The target was the FtsK gamma domain-containing protein from Flavobacterium: MKIKEIVVNATLETTIGTVNNEDLINLILSLKGKDSIRGSRLQVEFKKGYHWAFKVLDCLERNSIISAPDKYGDRKILVDDAFFDYDFLIIPVLN

The starting design was a 70-residue minibinder: EINFEGETFTLEEFRNLVEDNYESFKELKKEEDDDEDVDEEAISNFLAKNHPDALDFYKTLQELLKEAEQ

Computed backbone of the complex, before any changes:
């Protein structure tokens, strides 16, 4: 059994923007086959705002799935194809 | 077509981006601010005071959309 724990800040469910577990898992799976992502494209795809995109990208970065942004806001995808064969388990942690 | 952050967006995509951010900022103000005013001036003042990076982002979107619609 292959399980990958994705740690999220439990306060992500603020009024700024909340990502439910299914949406986060689907977003992670959508990265397969891509080299990079950007916040504005995520906002368009998910019909969400600036703060939601910032929180999601921060979560992915803290879990070592994507890089820090370059000068254009582009973030490299750091995981290989084998990563996407895991079953993802979302672990909320209190701050 | 509009170029933003190194990506190309359709006019419709960019209109949606502006609209979705405006709605998101209205919700943010309702949660953080005692003032019930949510017109565009009130939201801009709120963002300028509390989230200046978000205001800069939003103003950039508005300028690009305005230029594209001319």
């Amino acid at each position: 059994m292959k399980i990958k724990e994705i740690v999220v800040n439990a306060t992500l469910e603020t009024t700024i923007g909340t990502v439910n577990n299914e949406d986060l898992i689907n977003l992670i799976l959508s990265l397969k086959g891509k080299d990079s992502i950007r916040g504005s494209r995520l906002q368009v795809e998910f019909k969400k705002g600036y703060h939601w995109a910032f929180k999601v990208l921060d979560c992915l970065e803290r879990n070592s799935i994507i890089s820090a942004p370059d000068k254009y806001g582009d973030r490299k995808i750091l995981v290989d194809d084998a990563f996407f064969d895991y079953d993802f388990l979302i672990i909320p942690v209190l701050n | 077509e509009i170029n933003f952050e190194g990506e190309t967006f359709t006019l419709e995509e960019f209109r949606n981006l502006v609209e979705d951010n405006y709605e998101s900022f209205k919700e943010l103000k309702k949660e953080e601010d005692d003032d019930e005013d949510v017109d565009e001036e009130a939201i801009s003042n709120f963002l300028a005071k509390n989230h200046p990076d978000a205001l800069d982002f939003y103003k950039t979107l508005q300028e690009l959309l305005k230029e594209a619609e001319q």

The site on the target comprised the helical residues Ser40, Arg41, Gln43, Val44, Tyr50 and His51, and the loop residues Thr15, Ile16, Arg38, Lys47, Lys48, Gly49 and Tyr72. The binder met it with two strands, its first and third helices, and loops. Every structure here was modeled, and every verdict on binding was a prediction from those models, not a measurement. All substitutions were in the binder.

Round 1 combined Asp20→Glu, Glu31→Asp, His51→Phe and Leu61→Phe, and predicted affinity decreased. Asp20 had rested against target Lys47, while the other three made little or no contact. The variant could not be placed reliably, so the cause stayed unclear.

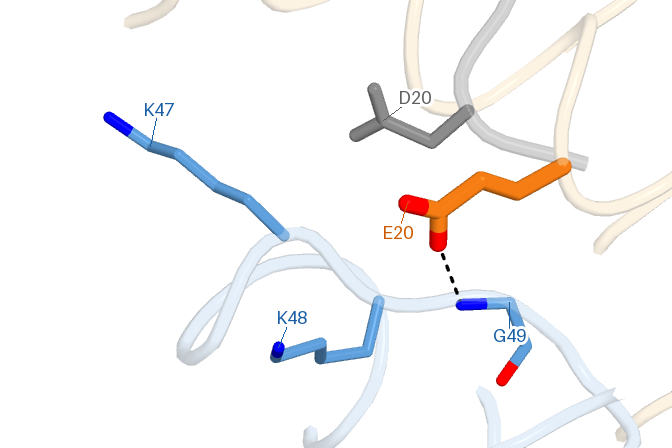
Asp20→Glu is shown near target Lys47, Lys48 and Gly49, with the old side chain gray, the new one orange and target residues blue. Dashes in these pictures mark polar contacts in a single prediction; the text follows the consensus of the predictions, so the two can differ.

In round 2, Gly6→Ala, Asn16→Asp, Glu31→Thr and His51→Leu were predicted to be deleterious. All four original residues had only grazed the target, and with no dependable model of the variant, contacts offered no explanation.

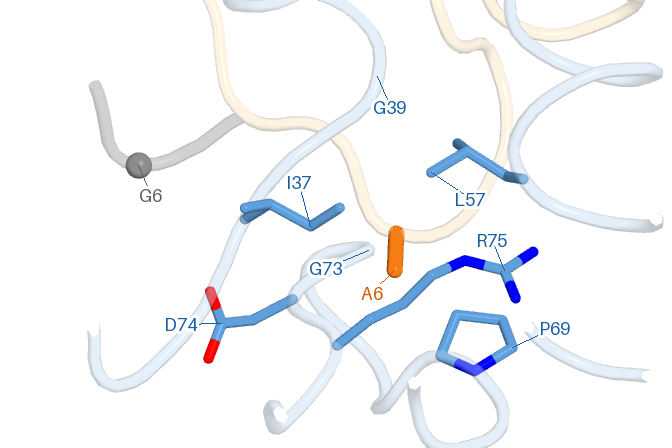
Gly6→Ala is overlaid on the earlier pose, with target Ile37, Gly39 and Gly73 among the residues drawn.

Round 3 tried Asp39→Ser alone, and it was predicted to be advantageous. Neither side chain on this loop held a contact, but the binder's His51 gained a hydrogen bond to the target's His51, Asp53 settled against target Tyr50, and Phe57 reached target Gln43. The effect was presumably indirect. This became the current lead.

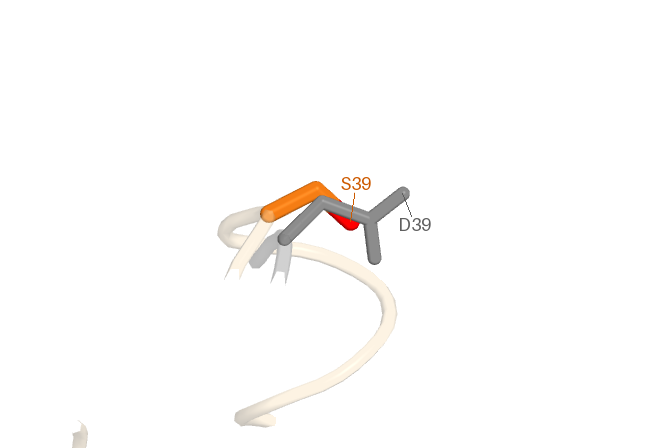
Asp39→Ser is shown with no target residue close enough to draw.

Round 4 brought Glu7→Asp, Asp20→Ile, Glu31→Leu and Asp33→Glu, and predicted affinity increased. Asp7 formed a salt bridge with target Arg41, which Glu7 had only brushed. Ile20 lay against target Lys48 as well as Lys47, whose long carbon stems can suit a nonpolar partner. Leu31 loosened the contact with target Thr15, and position 33 stayed clear. All four entered the current lead, their shares of the credit unresolved.

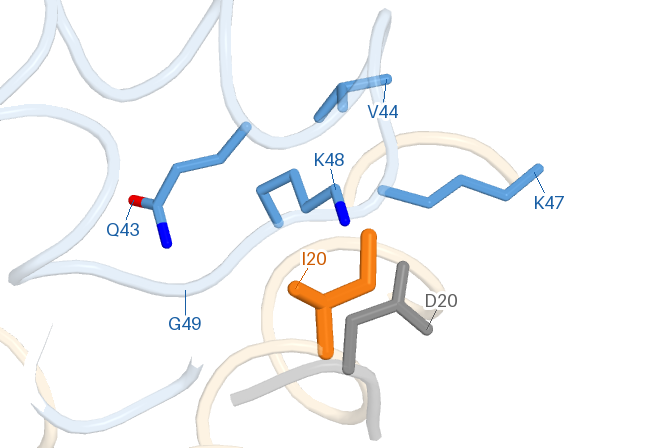
Asp20→Ile is shown with target Gln43, Val44, Lys47, Lys48 and Gly49.

With Leu17→Gly, Ile20→Leu, Phe25→Lys and Glu32→Ser, round 5 gave a large predicted loss. Leu17 had covered target Ser40, Gln43 and Val44, and Phe25 had met target Tyr50 and His51. No trustworthy pose emerged, but giving up both hydrophobic side chains was a plausible cause.

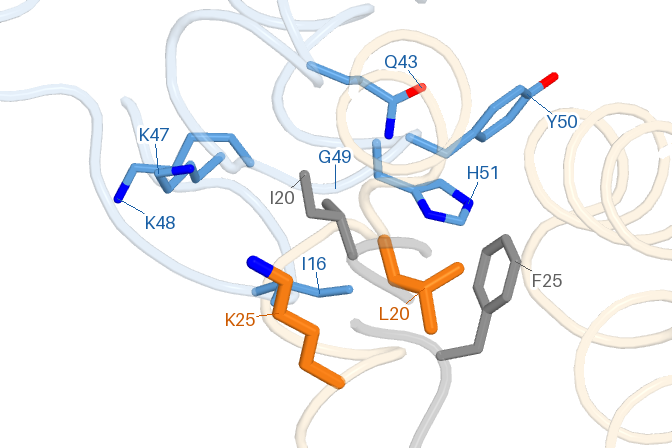
Ile20→Leu and Phe25→Lys are overlaid on the earlier pose near target Lys47, Lys48, Tyr50 and His51.

Round 6, with Leu31→Ala, His51→Gln, Ala54→Lys and Phe57→Leu, was predicted to be highly damaging. Ala54 and Phe57 had both pressed on target Tyr50, and the two histidines had shared a hydrogen bond. The variant's placement was uncertain, though a long lysine may have crowded the tyrosine.

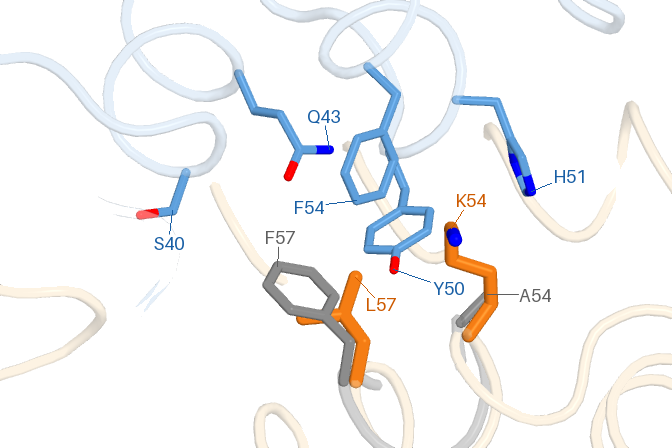
Ala54→Lys and Phe57→Leu are overlaid on the earlier pose near target Tyr50, His51 and Phe54.

In round 7, Glu1→Ser, Asn16→Leu, Val38→Asp and Leu61→Ile were predicted to be beneficial. Only Leu16 acquired a contact, against target Lys47, perhaps extending the nonpolar cover begun by Ile20. Binder Ser24 and Leu28 meanwhile lost touch with target Ile16 and Thr15. The four substitutions were carried forward together into the current lead.

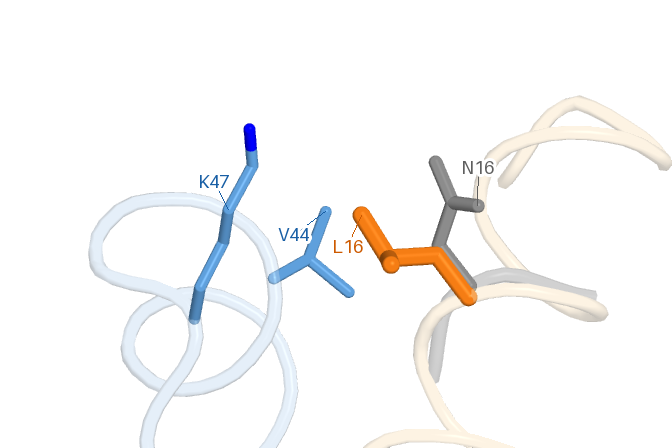
Asn16→Leu is shown with target Val44 and Lys47.

Round 8 introduced Asp7→Glu, Ile20→Gln, Glu27→Thr and Phe57→Met, and predicted affinity was much lower. These altered the partners of target Arg41, Lys47, Lys48 and Tyr50 all at once. Without a reliable pose, no single one could be blamed.

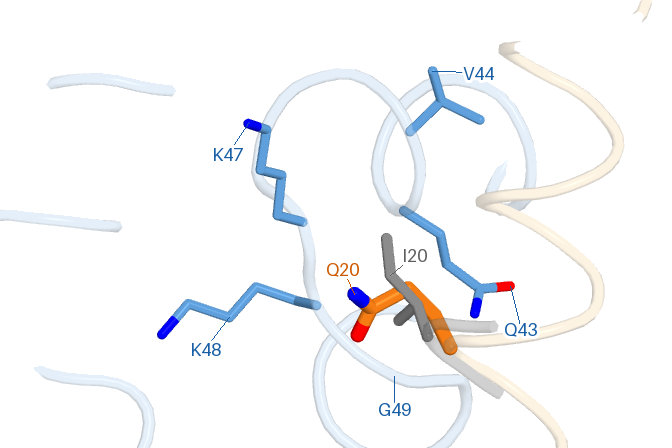
Ile20→Gln is shown with target Gln43, Val44, Lys47, Lys48 and Gly49.

Glu5→Asp, Asn21→Phe, Asp53→Pro and Ala54→Asp made up round 9, a large predicted loss. Glu5 had hydrogen-bonded to target Arg38 and Ser40, Asn21 to target Gln43 and the Tyr50 backbone, and Asp53 to Tyr50. The model was uncertain, but phenylalanine and proline side chains cannot supply such bonds.

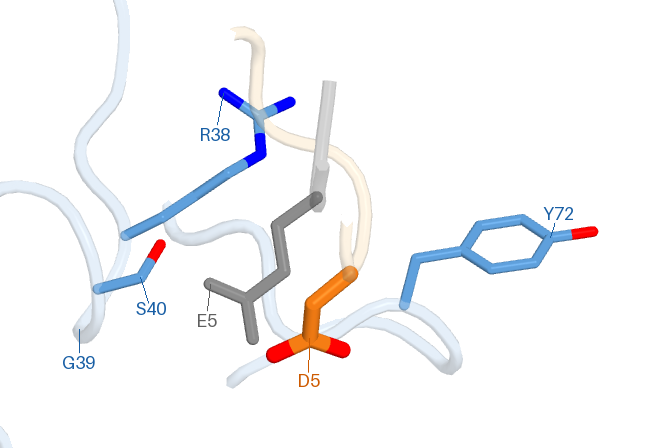
Glu5→Asp is overlaid on the earlier pose with target Arg38, Gly39, Ser40 and Tyr72.

Round 10 tested Phe9→Met, which was predicted to be neutral. The ring on the second strand had touched target Ser40, Arg41 and Val44, whereas methionine kept only Val44. A smaller nonpolar group apparently sufficed, but the current lead stayed unchanged.

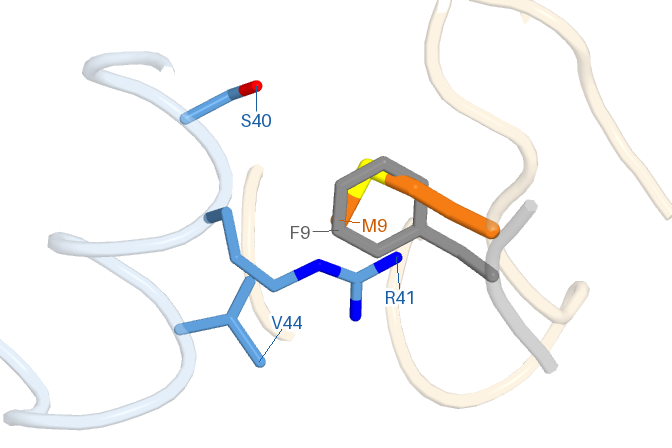
Phe9→Met is shown with target Ser40, Arg41 and Val44.

In round 11, Phe9→Lys sharply decreased predicted affinity. Lysine hydrogen-bonded to target Ser40 but gave up the ring's packing. Binder Thr8 lost its backbone bond to target Arg41, and the bond between the histidines disappeared. Since methionine had been tolerated, the likely trouble was a positive charge beside Arg41.

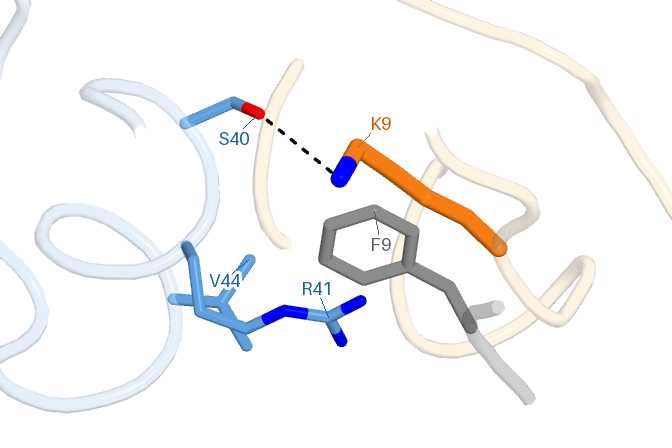
Phe9→Lys is shown with target Ser40, Arg41 and Val44.

Round 12 made the single substitution Ile20→Met, and predicted affinity was lower. Methionine kept target Lys47 but traded Lys48 for Gln43. Both side chains are nonpolar, so shape probably mattered, with the branched isoleucine fitting the lysine pair better.

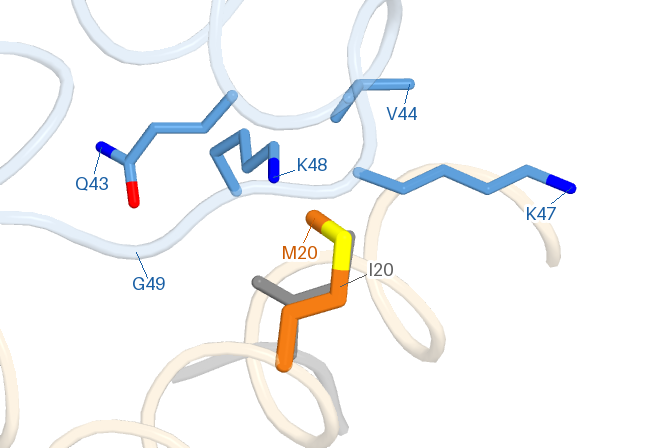
Ile20→Met is shown with target Gln43, Val44, Lys47, Lys48 and Gly49.

Round 13 joined Glu5→Lys, Phe9→Met, Glu13→Asp and Gln62→Leu for a predicted gain. Lys5 gave up the hydrogen bonds to target Ser40, kept the backbone bond to Arg38, and reached Tyr72, whose ring can accommodate a lysine stem. Asp13 preserved the salt bridge with target Arg41, Met9 made only faint contact, and Leu62 made none. Binder Phe4 added a backbone bond to target Arg38, while Leu28 and Leu31 settled on target Thr15. The whole set passed into the current lead.

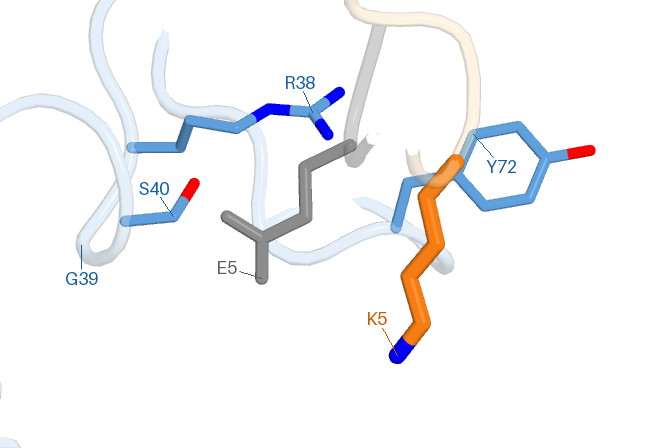
Glu5→Lys is shown with target Arg38, Gly39, Ser40 and Tyr72.

In round 14, Asp7→Glu, Leu16→Arg, Ser24→Asp and Leu28→Ile were predicted to be strongly deleterious. The binder shifted, with Asp24 and Ile28 engaging target Tyr50 and His51. Position 7 lost its salt bridge, and binder Phe4 and Thr8 lost their backbone bonds to target Arg38 and Arg41. The new helix contacts seemingly could not make up for loosened strands.

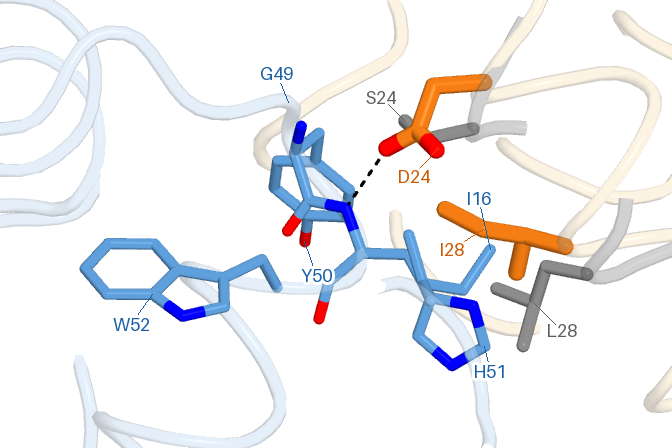
Ser24→Asp and Leu28→Ile are shown near target Ile16, Tyr50 and His51, with the old binder overlaid on the new pose.

Round 15 paired Phe4→Tyr and Leu16→Glu with Phe25→Lys and Asp53→Glu, and predicted affinity decreased steeply. Phe4 had lain on target Ser40, while Phe25 and Asp53 had both held target Tyr50. Disturbing both regions may have been costly, though no dependable pose showed how.

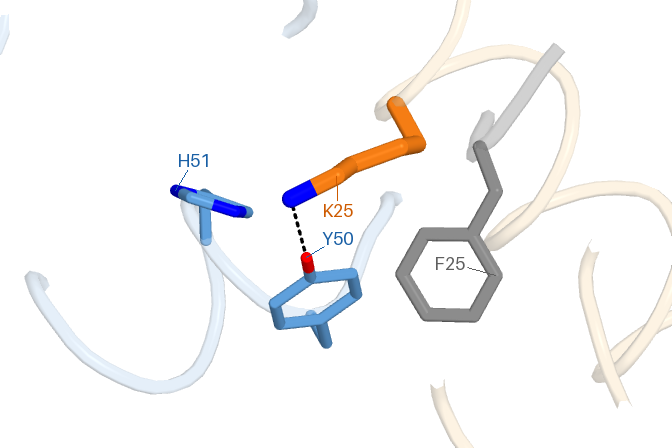
Phe25→Lys is shown with target Tyr50 and His51.

Leu17→Phe, alone in round 16, was predicted to be very damaging. The ring touched the same target residues as leucine: Ser40, Gln43 and Val44. However, binder Phe4 lost its hold on target Arg38 and Ser40, and Leu28 moved from target Thr15 to His51. The extra bulk probably displaced neighboring parts of the interface.

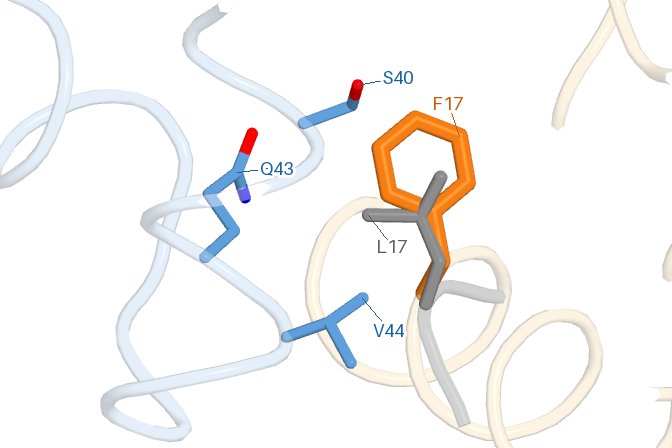
Leu17→Phe is shown with target Ser40, Gln43 and Val44.

For round 17, with Lys5→Ser, Leu31→Asp, His51→Asn and Ala54→Leu, predicted affinity was far lower. The replaced residues had contacted target Tyr72, Thr15, His51 and Tyr50, respectively. The variant had no convincing placement, leaving the individual costs unknown.

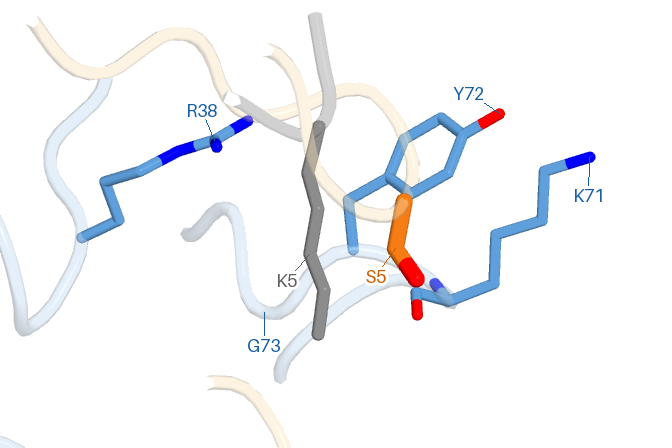
Lys5→Ser is overlaid on the earlier pose with target Arg38, Lys71, Tyr72 and Gly73.

Round 18 applied Ile20→Leu, Phe25→Arg, Leu28→Thr and Glu32→Val, with a large predicted loss. Leu20 still covered both target lysines, but the binder moved. Arg25 and Thr28 made hydrogen bonds around target Tyr50 and His51 in place of their predecessors' nonpolar packing, and Asp13 lost its salt bridge to target Arg41. The added polar bonds appeared to be a poor trade.

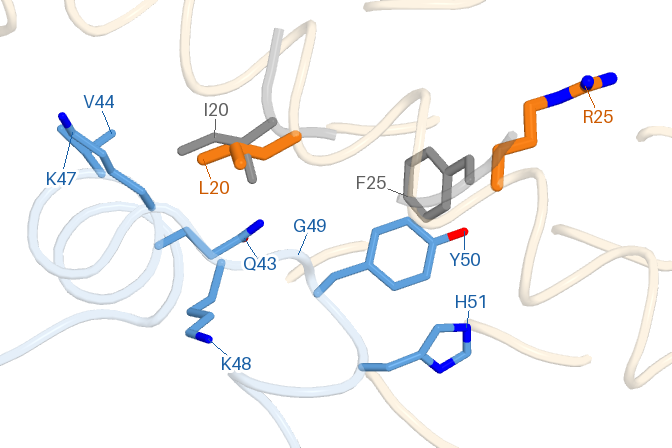
Ile20→Leu and Phe25→Arg are shown near target Lys47, Lys48, Tyr50 and His51.

In round 19, Asp7→Gly, Asp13→Ser, Leu16→Ile and Leu17→Asn greatly decreased predicted affinity. They removed both acidic partners of target Arg41 and made the well-packed position 17 polar. Either could explain the result, but the pose was too uncertain to tell.

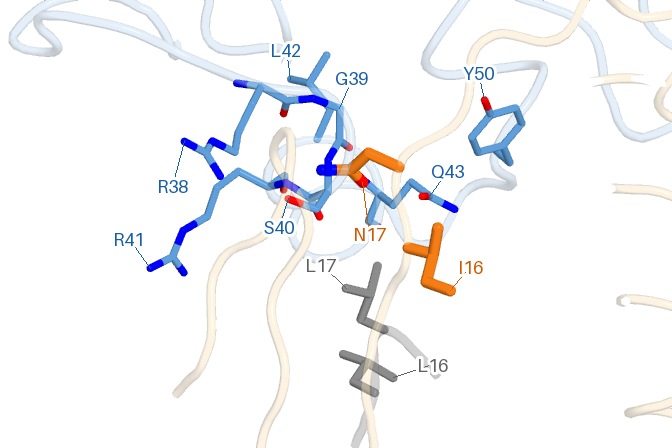
Leu17→Asn and Leu16→Ile are overlaid on the earlier pose, with target Ser40, Arg41 and Gln43 among the residues drawn.

The best design was the lead from round 13, which also carried the substitutions of rounds 3, 4 and 7. Its interface was modeled with confidence, and its predicted affinity was far higher than at the start: SINFKGDTMTLEDFRLLVEINYESFKELKKLEEDDEDDSEEAISNFLAKNHPDALDFYKTILELLKEAEQ

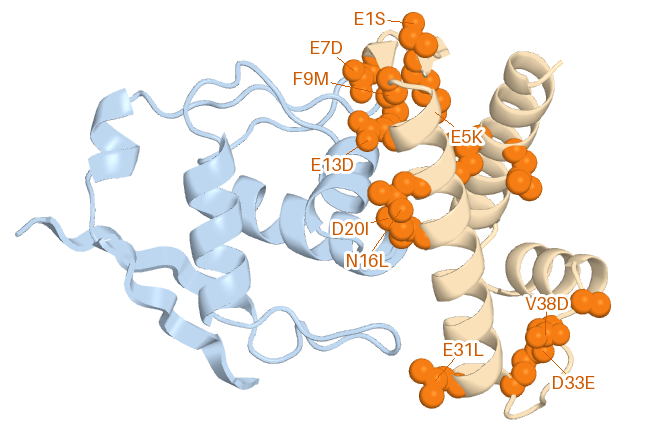
The whole final complex is shown with the target pale blue, the binder pale orange and side chains that differ from the start as orange spheres.

The predictions favored a binder that held the target's Arg38 and Arg41 through backbone bonds from positions 4, 5 and 8, with acidic side chains at 7 and 13 facing Arg41. They favored leucine at 17 over target Ser40, Gln43 and Val44, isoleucine at 20 against the two lysines, and a nonpolar residue at 9.

Other features were supported only by grouped substitutions. Binder Phe25, a small Ala54, Phe57 and a hydrogen-bonding Asp53 surrounded target Tyr50. Binder Asn21 bonded to target Gln43, histidine met histidine, Lys5 reached target Tyr72, and Leu28 and Leu31 covered target Thr15.

The clearest things to avoid, by these predictions, were lysine at 9, phenylalanine at 17 and methionine at 20, along with combinations that bought new polar bonds near target Tyr50 at the expense of the hold on Arg41.